Biochemist: How does a binder grip a site where aromatic rings and prolines lie among polar loops, whose backbone groups could just as well bond to water? The target is a bacterial plasmid stabilization protein, and its partner is a 94-residue minibinder.

Target: MPKIKKIHYTPDFKKSYERLPKNTRKIVDRKDALFRENPFHPSLNTHKLKGPLKDLWSFYITISYRILFEFLNRNEVIFYDVGTHDIYK

Starting binder: GYTEEEMVGFFNIPELEKNVKLYIKAISEMLRENGMLTEYNTDLFNAAGAGSGKAIKELEKFAKKLESYSGEMAHNLRMLLIHAKTLKEKKAAQ

Folding the sequences together gives this model.
Amino acid sequence: MPKIKKIHYTPDFKKSYERLPKNTRKIVDRKDALFRENPFHPSLNTHKLKGPLKDLWSFYITISYRILFEFLNRNEVIFYDVGTHDIYK
Amino acid sequence: GYTEEEMVGFFNIPELEKNVKLYIKAISEMLRENGMLTEYNTDLFNAAGAGSGKAIKELEKFAKKLESYSGEMAHNLRMLLIHAKTLKEKKAAQ
């Protein structure tokens, strides 16, 4: 099973995570665990971004919040940011 | 970087079978919530998951129609099809 074995969290991700509402941070923690078990679970809506953000990916925390990330290999990712639609800037 | 097809290609047969079932459930629930679930499209989902090329082609057309309704539904259906095609290919190589 291609579980995610390692997640790297950038300083920007850590700052954004700490600024999230407390309840949203709890959801991030649950979705992080689900992502580690199955990065393509349908509830995450994991998808590759198009256009200038090619090679980057996203999955949903809630309808409003998502994580911007990249696969470094089949088992290892780097999380760049978490937030609303504006993280794609 | 990896494509969606390449990432799904790293899954083994049991993992692909699990995800096919998860995606069938997810798209069926979304269709039901929107009053669009029928016995016909349920049969297509199951047939595609079982490797029917005819069902896969029919569902590719449905996914394009769904794009104007819901990007999320269309995405889930496309992910079902990627998993189903990958599963079919791996089973044929056994």

Structural biologist: All the structures and binding changes here come from computation, with nothing measured. Each round edits the binder and is judged against the baseline, the best design so far.

Biochemist: Take p.Tyr2Met with p.Ala26Leu. Tyr2, in a loop, touches target Asn73 and hydrogen-bonds through its backbone to target Lys48. Ala26, in helix 2, meets target Pro42.

Structural biologist: Predicted binding is reduced. Both new residues keep those contacts, so the cause is unclear, and neither edit can be singled out.

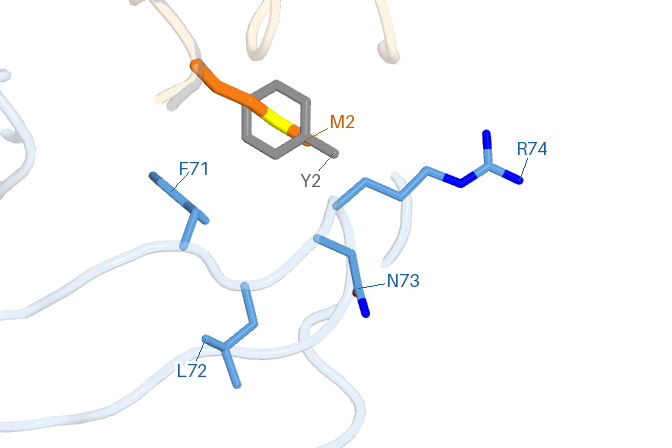
Here p.Tyr2Met appears beside target Phe71 and Asn73, with the old side chain gray, the new one orange and target residues blue. These views use one predicted model apiece and draw its polar contacts as dashes; the text goes by what most predictions agree on, which may be fewer bonds.

Biochemist: What about p.Phe10Lys with p.Asn19Gln? Phe10, in helix 1, rests against target Arg74, while Asn19, in helix 2, hydrogen-bonds to target Asn38.

Structural biologist: A predicted loss. Both contacts survive, and Gln19 even adds a bond to the backbone of target Phe40. Placing lysine beside a positively charged arginine may outweigh that.

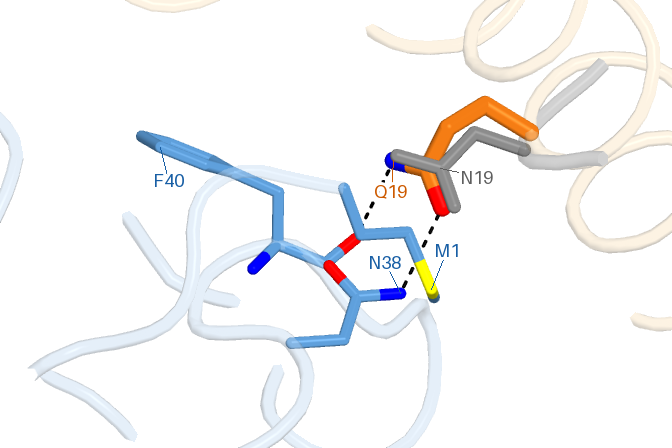
The edit p.Asn19Gln with target Met1, Asn38 and Phe40.

Biochemist: And p.Glu4Trp with p.Tyr23Val? Glu4, in helix 1, bonds to target Lys48's backbone and touches target Trp57. Tyr23, in helix 2, bonds to target Phe40's backbone and covers target Pro42.

Structural biologist: The modelled interaction gets much weaker, and no reliable arrangement emerges. Losing both the carboxylate and the hydroxyl probably removes polar anchors.

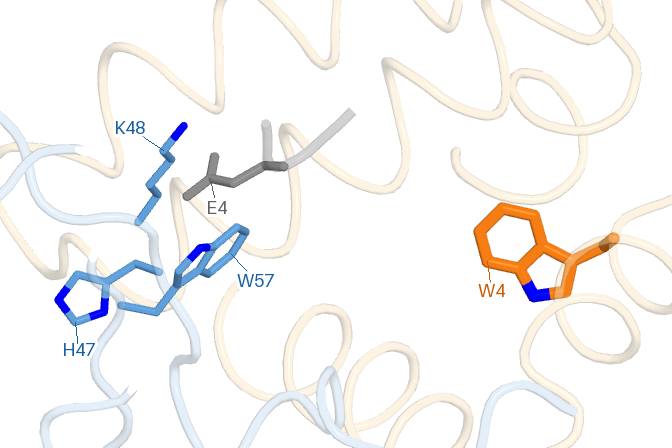
The edit p.Glu4Trp, overlaid on the earlier pose, with target His47, Lys48 and Trp57.

Biochemist: What does p.Met7Arg do? Met7, in helix 1, nestles among target Phe40, Trp57 and Phe71.

Structural biologist: It is computed to be unfavorable. Arg7 keeps those neighbours and bonds to the backbones of target Asn73 and Arg74, but that may not repay burying a charge among rings.

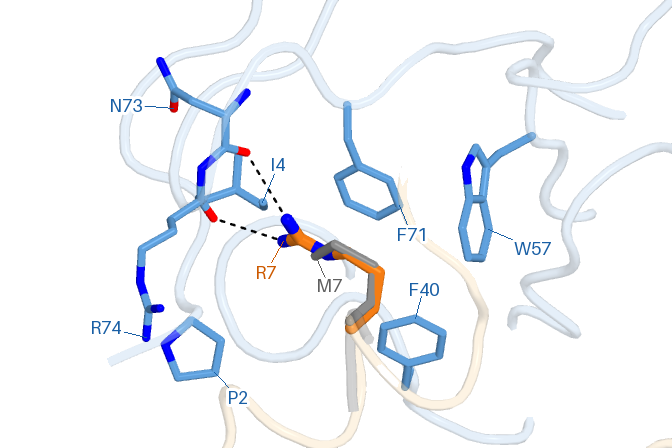
The edit p.Met7Arg with target Phe40, Trp57, Phe71, Asn73 and Arg74.

Biochemist: Suppose p.Met7Arg comes with p.Glu15Ile. Glu15, in helix 2, lies against target Met1 and Pro2.

Structural biologist: The predicted loss is large, and the binder's placement is uncertain. Since Arg7 alone costs less, Ile15 seems to add harm, perhaps by removing an acid near the target's amino terminus.

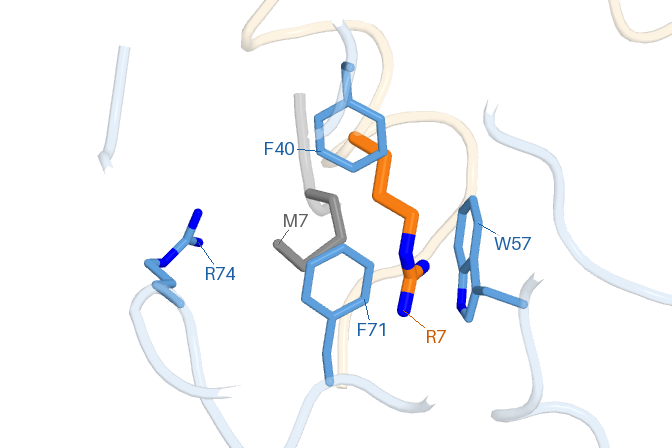
The edit p.Met7Arg with target Phe40, Trp57, Phe71 and Arg74.

Biochemist: And p.Met7Arg with p.Tyr2Pro, replacing the ring beside target Asn73?

Structural biologist: Far inferior by the score. Arg7 sits as it does alone. Proline keeps the backbone bond to target Lys48 but loses target Asn73, and binder Ala26 parts from target Pro42. A short, rigid residue may compound arginine's cost.

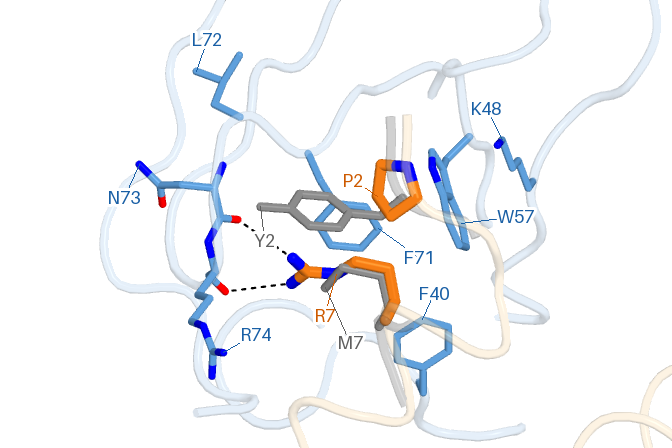
The edits p.Met7Arg and p.Tyr2Pro with target Phe40, Lys48, Trp57 and Asn73.

Biochemist: How about p.Phe10Tyr with p.Glu15Asp? Phe10 touches target Arg74, and Glu15 target Met1 and Pro2.

Structural biologist: Predicted binding is improved, and both edits enter the baseline. Tyr10 reaches target Pro2 as well as Arg74. Asp15 gives up that proline but hydrogen-bonds to target Met1's backbone. Binder Tyr2 also gains target Phe71, and binder Phe11 gains target Met1. Together the edits may hold the target's amino-terminal segment more snugly.

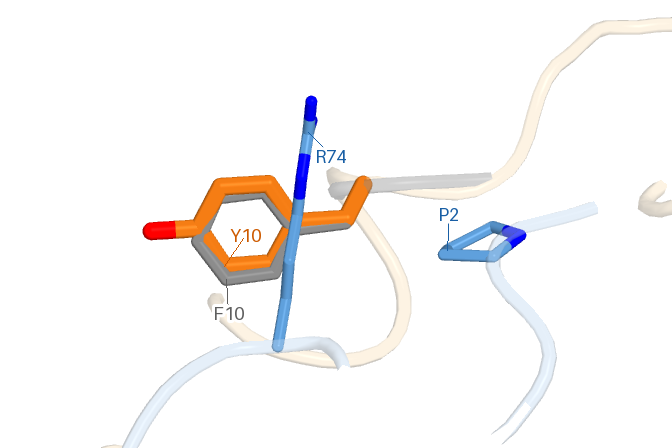
The edit p.Phe10Tyr with target Pro2 and Arg74.

Biochemist: What of p.Glu72Asp? Glu72, in helix 5, only grazes target Asn45.

Structural biologist: Predicted binding is essentially unchanged, so the baseline stands. Asp72 bonds to target Tyr60, perhaps merely replacing a bond to water.

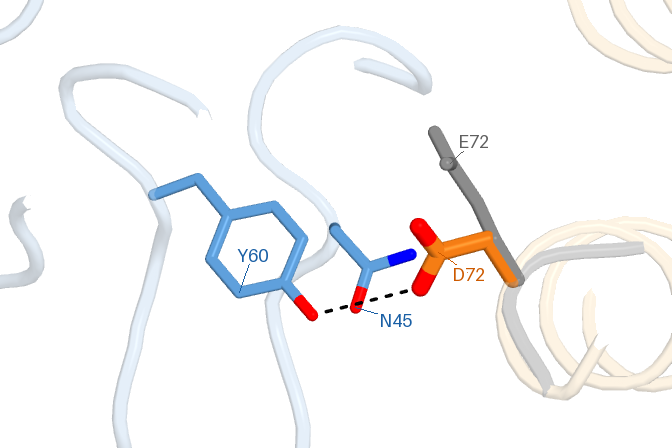
The edit p.Glu72Asp with target Asn45 and Tyr60.

Biochemist: And p.Leu22Phe, where helix 2 leans on target Pro42?

Structural biologist: About level by the score, so leucine stays. The ring adds contact with target His41, but leucine apparently supplies enough nonpolar surface already.

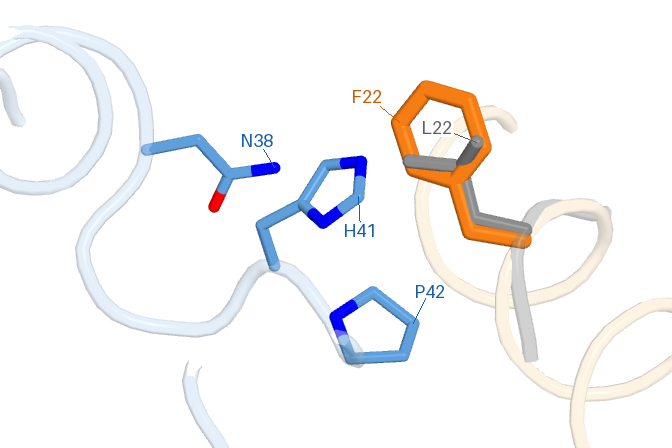
The edit p.Leu22Phe with target Asn38, His41 and Pro42.

Biochemist: This round pairs p.Asp15Ser with p.Tyr23Arg. The old residues bond to the backbones of target Met1 and Phe40, respectively. What happens?

Structural biologist: Predicted binding is sharply reduced. Both bonds persist, as does contact with target Pro42, but the binder shifts position. Arginine may cover proline less well than a flat ring does, though serine could share the blame.

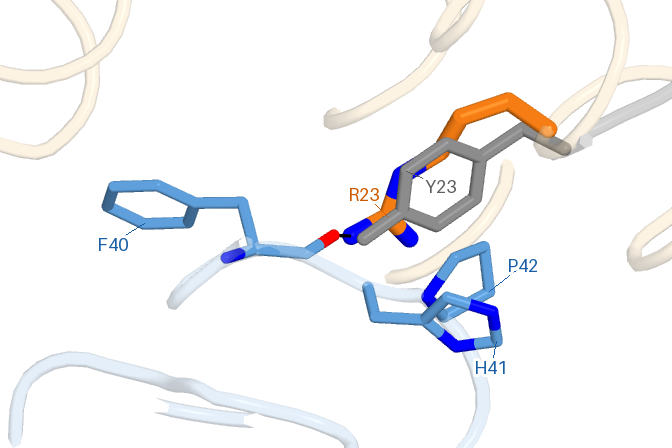
The edit p.Tyr23Arg with target Phe40, His41 and Pro42.

Biochemist: Then p.Tyr23Trp alone, at that same contact with target Phe40 and Pro42?

Structural biologist: The modelled interaction gets weaker. Tryptophan retains the bond and the packing, and binder Val8 now touches target Phe40. Tyrosine's particular size and hydrogen-bond geometry therefore seem to matter, beyond being aromatic.

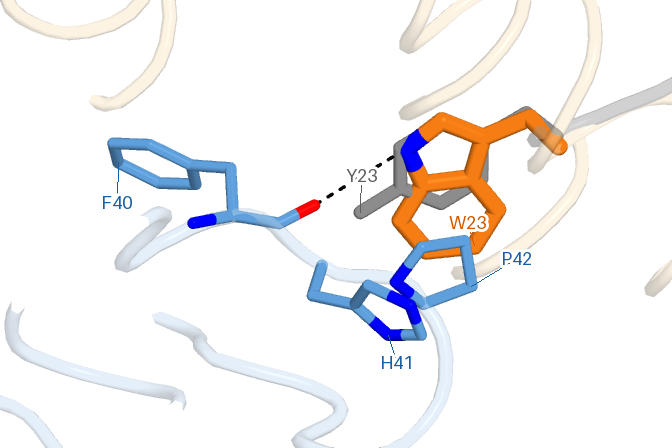
The edit p.Tyr23Trp with target Phe40, His41 and Pro42.

Biochemist: What about p.His75Trp? His75, in helix 5, bonds to target Thr46's backbone and lies against target His47.

Structural biologist: It is computed to be strongly unfavorable, leaving no trustworthy pose. The indole may be too bulky to reproduce histidine's bond to this loop.

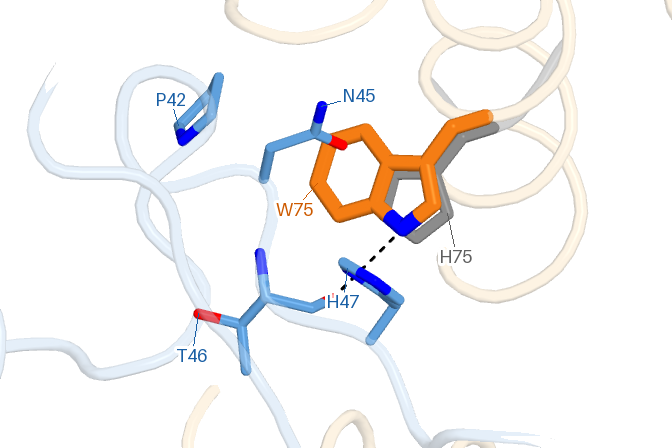
The edit p.His75Trp with target Pro42, Asn45, Thr46 and His47.

Biochemist: And p.Asn12Thr, at a loop position that just brushes target Met1?

Structural biologist: A predicted gain, and it joins the baseline. Threonine's contact is equally marginal, so the interface offers no explanation.

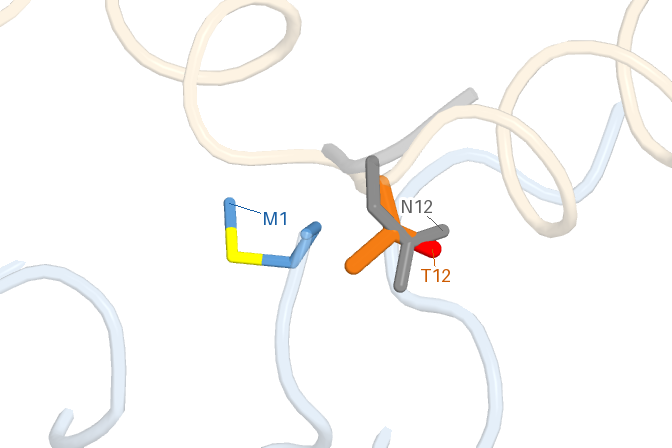
The edit p.Asn12Thr with target Met1.

Biochemist: How do p.Asn19Tyr and p.His75Leu fare? The old side chains bond to target Asn38 and Thr46, respectively.

Structural biologist: They bring a large predicted loss. Tyr19 touches target Asn38, and Leu75 target Asn45 and His47, but both hydrogen bonds vanish. Covering polar groups without satisfying them is probably costly, though each edit's share is unknown.

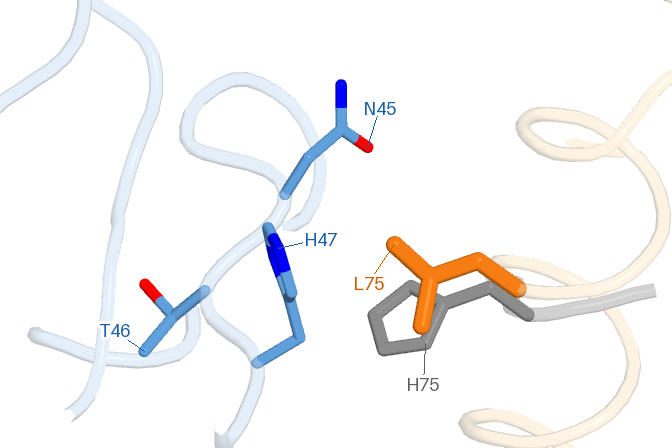
The edit p.His75Leu with target Asn45, Thr46 and His47.

Biochemist: Consider p.Asn76Thr with p.His83Phe, both in helix 5. Asn76 scarcely reaches target Asn45, and His83 skims target Phe40.

Structural biologist: The modelled interaction gets stronger, and the baseline takes both. Thr76 remains peripheral, while Phe83 settles against target Phe40. Extra hydrophobic burial is a plausible reason, but neither edit is assessed alone.

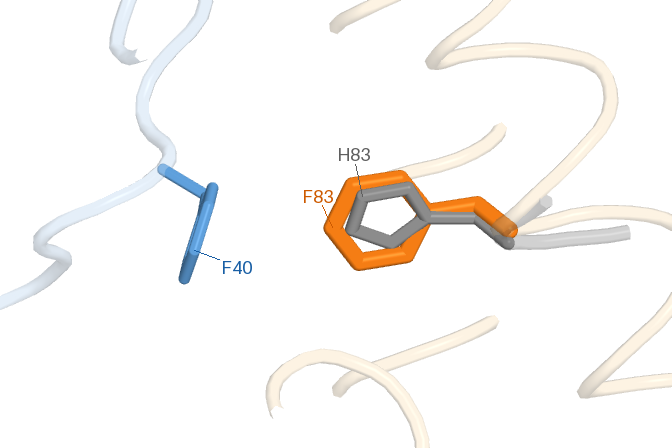
The edit p.His83Phe with target Phe40.

Biochemist: What about p.Gly1His? The binder's first residue has only glancing contact with target Lys48 and Asp55.

Structural biologist: It is computed to be roughly neutral and is not kept. Histidine engages them no further, possibly because the chain end is mobile.

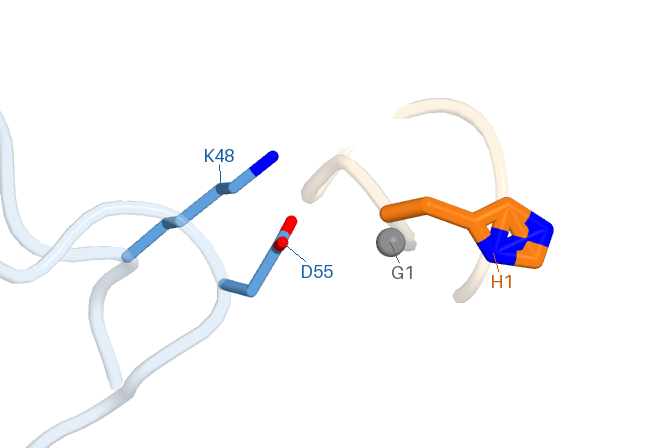
The edit p.Gly1His with target Lys48 and Asp55.

Biochemist: And p.Phe45Leu? Phe45, in helix 3, has no consistent partner on the target.

Structural biologist: Predicted binding stays about the same, and phenylalanine remains. Leucine makes no lasting contact either, which probably explains the tolerance.

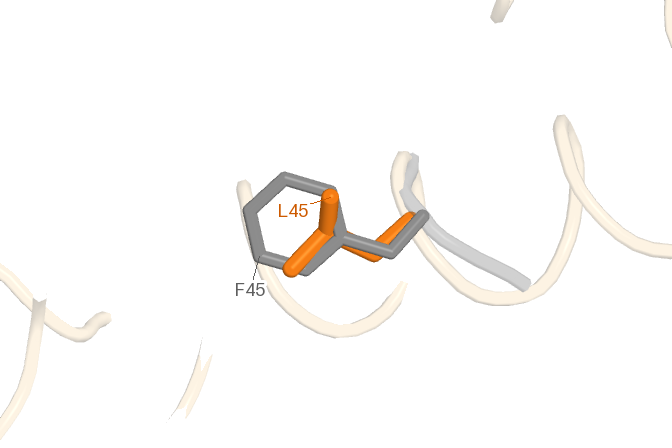
The edit p.Phe45Leu, with no target residue near enough to draw.

Biochemist: Which design ranks highest overall?

Structural biologist: The one carrying p.Phe10Tyr, p.Asn12Thr, p.Glu15Asp, p.Asn76Thr and p.His83Phe, whose predicted binding is far stronger than the starting binder's.

Its sequence: GYTEEEMVGYFTIPDLEKNVKLYIKAISEMLRENGMLTEYNTDLFNAAGAGSGKAIKELEKFAKKLESYSGEMAHTLRMLLIFAKTLKEKKAAQ

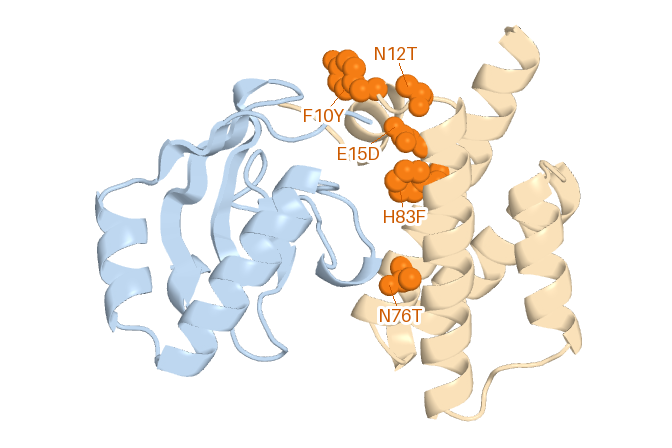
The whole final complex, with the target pale blue, the binder pale orange and side chains that differ from the start as orange spheres.

Biochemist: So what does this target want from a binder?

Structural biologist: The predictions favor a nonpolar centre with closely fitted hydrogen bonds around it. Binder Met7 sits among target Phe40, Trp57 and Phe71, while binder Phe11, Met79 and Phe83 also cover that Phe40. Binder Leu22, Tyr23 and Ala26 gather around target Pro42.

The binder's Glu4, Asp15, Tyr23 and His75 bond to the target backbone at Lys48, Met1, Phe40 and Thr46, respectively, and its Asn19 pairs with target Asn38. Single edits give the clearest support for an uncharged, flexible methionine at 7, tyrosine at 23, compact histidine at 75 and, for unclear reasons, threonine at 12. Support for tyrosines at 2 and 10, acids at 4 and 15, and phenylalanine at 83 comes from combined edits.

The predictions argue against a positive charge in the aromatic cluster, larger rings at 23 or 75, and trading hydrogen bonds for packing alone. Extra contacts, as at 22 and 72, do not guarantee a predicted gain.